Interviewer: The target is an integration host factor-like helix-two turn-helix domain-containing protein from Actinomycetes: MALPVLTPEQRAEALEKAGVARKARGELLAAVKAGELTVSDVLAKAETDEVAKKTKVSALVKALPGVGPVKAAQILEELSIAETRRIGGLGTNQRHALLGIIA

The starting binder is an antibody Fv: VH: EVQLVQSGAEVKKPGASVKVSCKASGYTFTDYGYHWVRQAPGQGLEWIGGIVPRFDIAFYRRKFQGRVTMTADTSTSTVYMELSSLRSEDTAVYYCARSDLSLPRKLDYWGQGTLVTVSS VL: DVQVTQSPSSLSASVGDRVTITCRSSQSLSLSDGLNLLSWYLHKPGKAPQLLIYEGSNRASGVPDRFSGSGSGTDFTLTISSLQPEDFATYYCQQNKGMRTTFGQGTKVEIK

Modelled complex:
Amino acid sequence: MALPVLTPEQRAEALEKAGVARKARGELLAAVKAGELTVSDVLAKAETDEVAKKTKVSALVKALPGVGPVKAAQILEELSIAETRRIGGLGTNQRHALLGIIA
Amino acid sequence: EVQLVQSGAEVKKPGASVKVSCKASGYTFTDYGYHWVRQAPGQGLEWIGGIVPRFDIAFYRRKFQGRVTMTADTSTSTVYMELSSLRSEDTAVYYCARSDLSLPRKLDYWGQGTLVTVSS
Amino acid sequence: DVQVTQSPSSLSASVGDRVTITCRSSQSLSLSDGLNLLSWYLHKPGKAPQLLIYEGSNRASGVPDRFSGSGSGTDFTLTISSLQPEDFATYYCQQNKGMRTTFGQGTKVEIK
């Protein structure tokens, strides 16, 4: 089965969609870093928003003030959350544990 | 017995800094987060910020960002709040309180409060 | 930031009265799994605040049965079913939606 060949127009559209998604994720994480969105806000958005669903938990945690890669890894390890886990893939207990860190 | 014992009252001039301590006992210090809440005369409760000693994470209310620093010393089970560039409107009773890290914030035990007076 | 507003700002009541205090939030404080990010506190002059209700409806340890919390979404209620002499105090709701928690302005319950 041959893979479909994209027309120049289809390829340009795909690149535009990827750019919009990258911009939306950047804005989401920037809002968390600025304190404009909370962890609970992002968890709620992830119930319906594909950008939030597909965002890595590590990226969310690193957006918190004072949390760099080392602290984020420590937090995820303590909560038994894999480094590759996306927000949409969190179980109820993991969501509550993540909220407890900020509480 | 759970205890949070705060340092004594302070009198400061405008522009100075104050550092209030809160010593925890009767439980595992690092299982909890710690928050500072103040009440100015005739006003309600105002959250200032919090710290999670296990992860060395501190979060501050936006209006205090740049003026407040919260630290913890796990060897003495003590948390500190330092507030700089004091103004007369910073006169308040300052409380520390602990929160359970396993679920969203509940401030289940509080210190006795520390009166900080800022006067010229 | 999430804003919470209490109603009323003050009230007068007699021992034995049923008292209700409301807390309204600018944003939903409920998660889809039913967790409510709201707590209630009692505060008397010269004493530390005391936790009464957490997660919207759970009584804290040692809190008498006459205190109950209810509500979801943006609207929450603290009820004191039969007011006792020790219940004359100021009551605060607190949103716990994130690191930047805020308290309501308070409701002073005074003796009539």

Where do they meet?

Designer: Across several target helices, adjoining loops and the C-terminal tail. Binder residues carry H: or L: for heavy or light chain, target residues have no prefix, and numbering is sequential along each chain. Every structure and binding effect here is computed, not measured.

H:F55 rests against I75, E78 and I101, flanked by salt bridges from H:R54 to E78 and H:D56 to K71. In the light chain, L:D33 pairs with R95 and L:K97 with D41.

Interviewer: How does binding shift, if at all, with L:S32->Y?

Designer: It shifts downward in the prediction. This CDR-L1 serine hydrogen-bonds to E47, and with tyrosine the complex has no reliable arrangement. The ring probably holds the hydroxyl too far out to replace that bond.

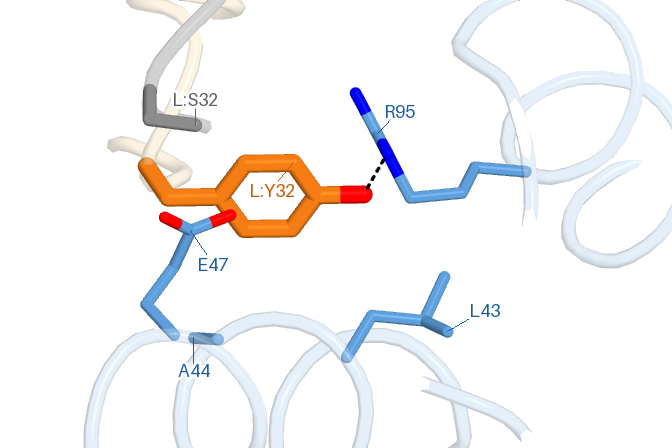
L:S32->Y near L43, A44, E47 and R95, with the old side chain gray, the new one orange and target residues blue. In every panel, a dashed line is a polar contact in that particular model; the description keeps to bonds found in a majority of the models.

Interviewer: Would H:V52->P make a stronger or weaker binder?

Designer: Much weaker, as modelled. The valine in CDR-H2 only grazes I101, yet proline leaves the docking uncertain. Its constrained backbone may distort the loop carrying H:R54, H:F55 and H:D56.

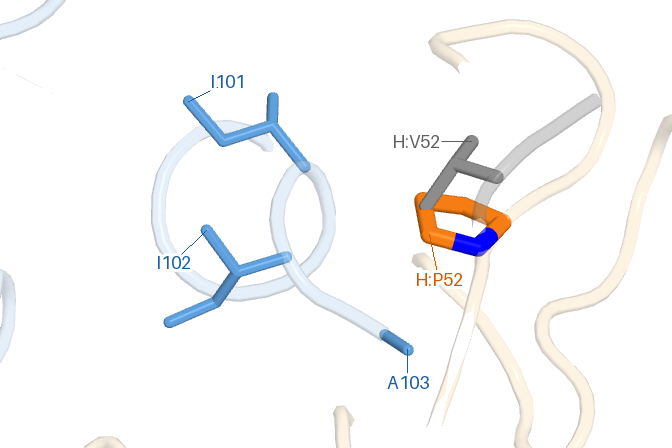
H:V52->P beside the target's I101, I102 and A103.

Interviewer: How does H:S99->G change affinity?

Designer: Predicted affinity stays about the same. The serine in CDR-H3 brushes A103, while glycine makes no lasting contact, so that touch seems to matter little. The start remains our working design.

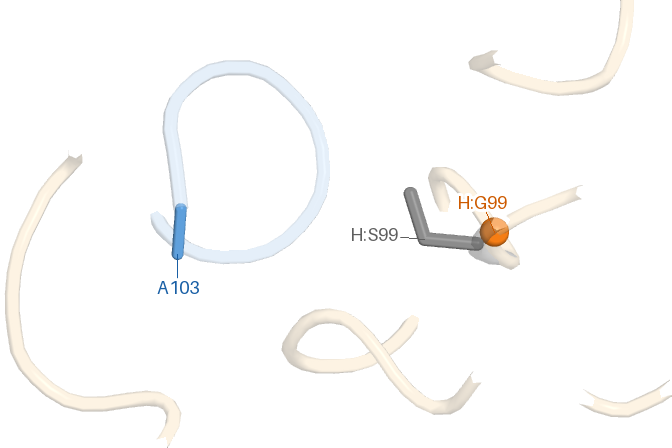
H:S99->G with the target's A103.

Interviewer: Which way does binding move with H:V52->Y?

Designer: Sharply downward, by prediction. Valine's faint contact with I101 gives way to a complex that cannot be placed with confidence. A large aromatic ring may not fit here.

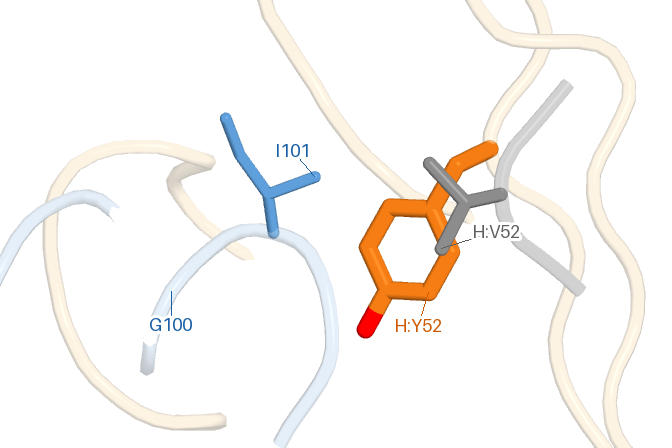
H:V52->Y near the target's G100 and I101.

Interviewer: Is the binder stronger or weaker with H:F55->I?

Designer: Neither; it is predicted to be comparable, and the swap is not kept. Isoleucine lies against Q74 and I75, giving up the ring's contacts with E78 and I101. Elsewhere, H:H35 loses its hydrogen bond to the A103 backbone, and L:M99 comes off I102. A smaller hydrophobic group apparently covers this patch adequately.

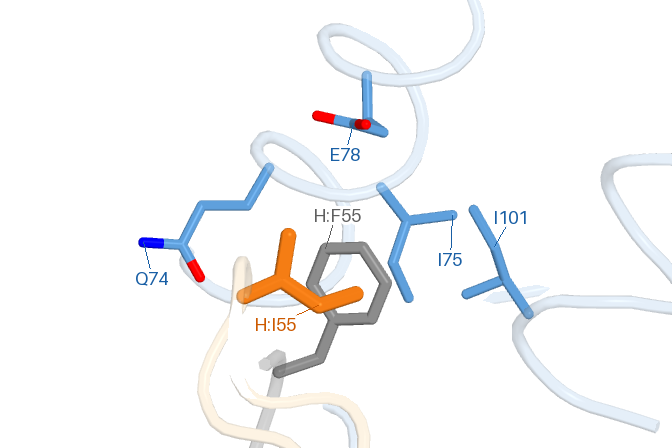
H:F55->I among the target's Q74, I75, E78 and I101.

Interviewer: What does H:L101->Q do to affinity?

Designer: It lowers the computed affinity. The CDR-H3 leucine skims A97, G100 and I101. Glutamine skims only G100 and I101, although H:V52 now settles against A103. A polar amide probably suits this nonpolar surface less well.

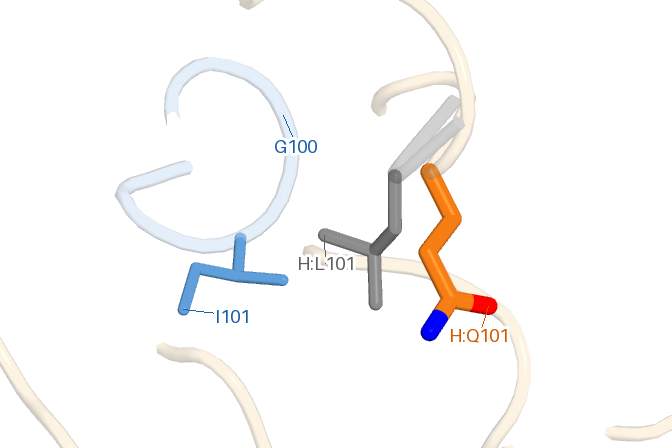
H:L101->Q beside the target's G100 and I101.

Interviewer: Does binding shift with H:S99->I?

Designer: It is predicted to fall steeply. Serine just reaches A103, and with isoleucine no dependable binding mode emerges. Since glycine is tolerated, I suspect there is room only for something small.

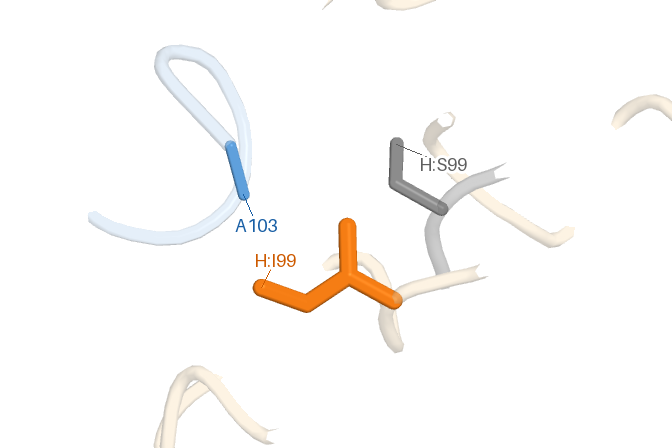
H:S99->I with the target's A103.

Interviewer: Would you call L:S32->N stronger or weaker?

Designer: Stronger, as predicted, and this becomes the working design. Asparagine retains a hydrogen bond to E47, adds another through its backbone and nestles against that glutamate. H:P104 also gains contact with H96, while L:D33 leaves T92. A compact amide seems to fit the acid better than either serine or tyrosine.

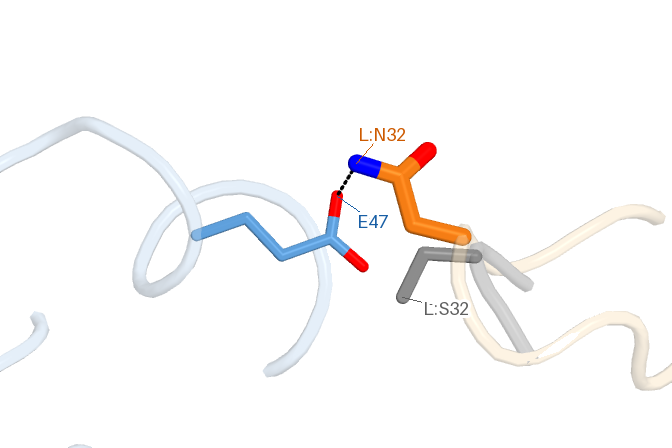
L:S32->N with the target's E47.

Interviewer: On that background, how does L:G98->Y change affinity?

Designer: It greatly lowers the expected affinity. This CDR-L3 glycine lightly touches T38, and tyrosine leaves the binder's placement unresolved. Crowding is a plausible cause.

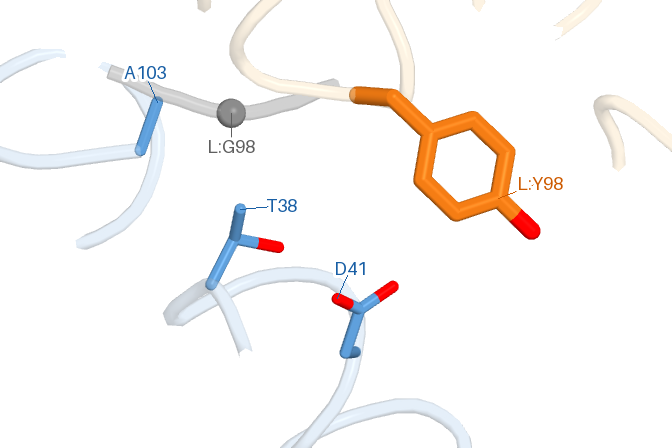
L:G98->Y near the target's T38, D41 and A103.

Interviewer: How does binding respond to L:G98->A?

Designer: It hardly shifts in the prediction, so glycine stays. Alanine keeps the light touch on T38 and also brushes A103. There appears to be space for a methyl group, but little to gain from it.

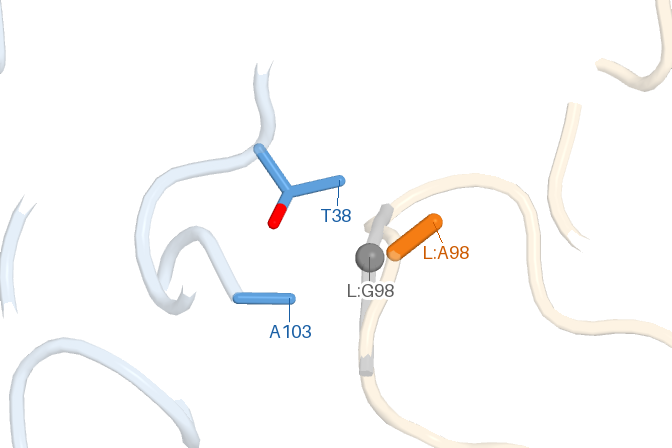
L:G98->A beside the target's T38 and A103.

Interviewer: Stronger or weaker with H:V52->L?

Designer: Predicted to be far weaker. Valine sits at the edge of I101, whereas leucine yields no trustworthy docking. With proline and tyrosine also costly, I infer that valine's compact, beta-branched shape supports the loop in a way that hydrophobicity alone cannot.

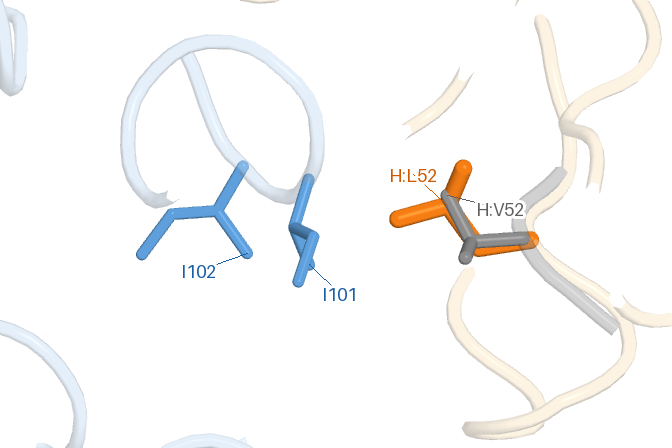
H:V52->L near the target's I101 and I102.

Interviewer: What happens to affinity with H:F55->D?

Designer: Modelled affinity drops a long way. In the working design, phenylalanine covers Q74, I75, E78 and I101; with aspartate, the complex is poorly defined. Unlike isoleucine, aspartate would put a negative charge against nonpolar side chains and close to E78, which likely explains the difference.

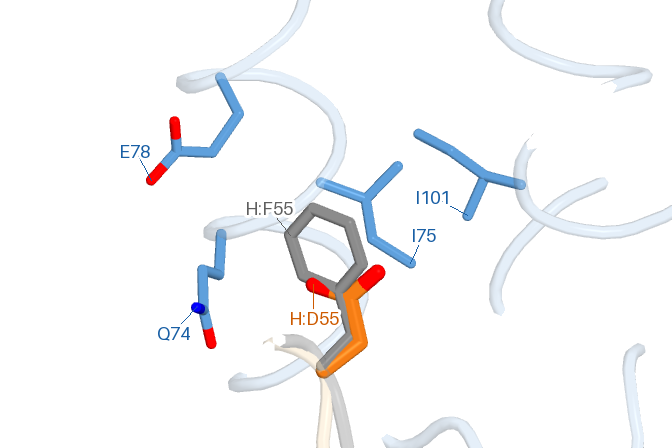
H:F55->D laid onto the earlier design's pose, with the target's Q74, I75, E78 and I101.

Interviewer: Can you tell me how binding shifts with L:L31->H?

Designer: Downward, according to the prediction. Leucine in CDR-L1 leans on A44. Histidine contacts S40, L43 and A44, and hydrogen-bonds to both the side chain and backbone of S40. Those added contacts do not explain the decline, though burying a polar ring may cost more than they return.

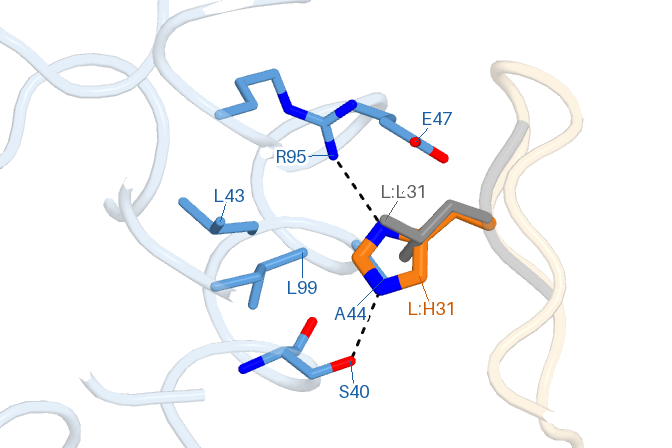
L:L31->H with target residues including S40, L43 and A44.

Interviewer: Would H:L103->R give a stronger or weaker binder?

Designer: A stronger one is predicted, and the swap joins L:N32 in the working design. At this step, both leucine and arginine in CDR-H3 only graze H96 and G100, so the contacts offer no clear reason.

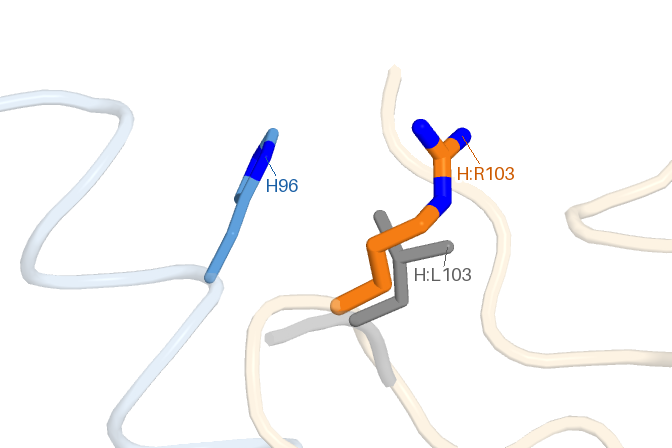
H:L103->R with the target's H96.

Interviewer: How does L:K97->L change affinity?

Designer: It raises predicted affinity and is carried forward. The CDR-L3 lysine forms a salt bridge with D41 and hydrogen-bonds through its backbone to T38 and S40; leucine merely brushes those residues. However, L:Q27 gains a hydrogen bond to D41, L:R100 settles against T38 and H:F59 against A103, while L:M99 loses I102. The rearranged neighbours may more than repay the lost bonds.

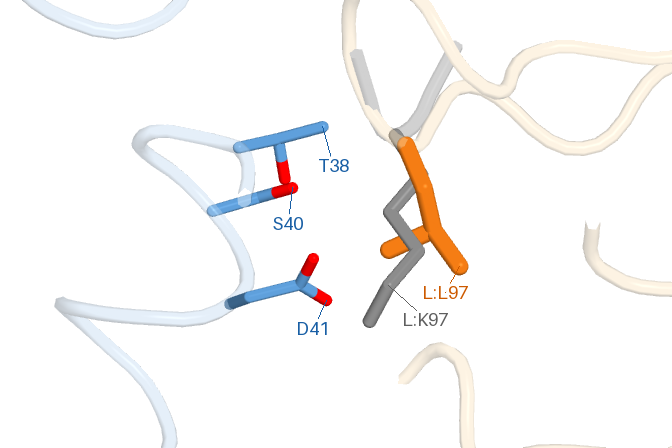
L:K97->L near the target's T38, S40 and D41.

Interviewer: Which design comes out best overall?

Designer: The one with L:S32->N + H:L103->R + L:K97->L, predicted to bind far better than the start, with a confidently modelled interface: VH: EVQLVQSGAEVKKPGASVKVSCKASGYTFTDYGYHWVRQAPGQGLEWIGGIVPRFDIAFYRRKFQGRVTMTADTSTSTVYMELSSLRSEDTAVYYCARSDLSRPRKLDYWGQGTLVTVSS VL: DVQVTQSPSSLSASVGDRVTITCRSSQSLSLNDGLNLLSWYLHKPGKAPQLLIYEGSNRASGVPDRFSGSGSGTDFTLTISSLQPEDFATYYCQQNLGMRTTFGQGTKVEIK

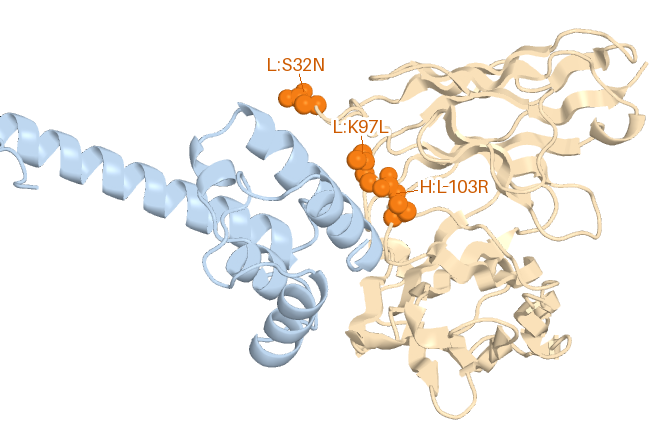
The whole final complex, with the target pale blue, the binder pale orange and side chains that differ from the start as orange spheres.

Interviewer: So what does this target want from a binder?

Designer: The predictions favor hydrophobic cover bordered by complementary charges. H:F55 covers I75 and I101, with isoleucine a comparable substitute, and H:L101 also rests on I101. H:I57 meets V67, H:F59 the tail, and H:P104 both H96 and L99. Around them, H:R54 pairs with E78, H:D56 with K71, L:D33 with R95 and L:R100 with D41, although no swap tests these pairs directly.

They also favor a compact amide at L:32 facing E47, leucine at L:31 and L:97, and arginine at H:103, which in the final complex lies against H96 and hydrogen-bonds to it.

They argue against an acid at H:55, glutamine at H:101, histidine at L:31 and tyrosine at L:32. Even positions with little target contact can be demanding: the predictions favor keeping valine at H:52 and avoiding bulk at H:99 and L:98.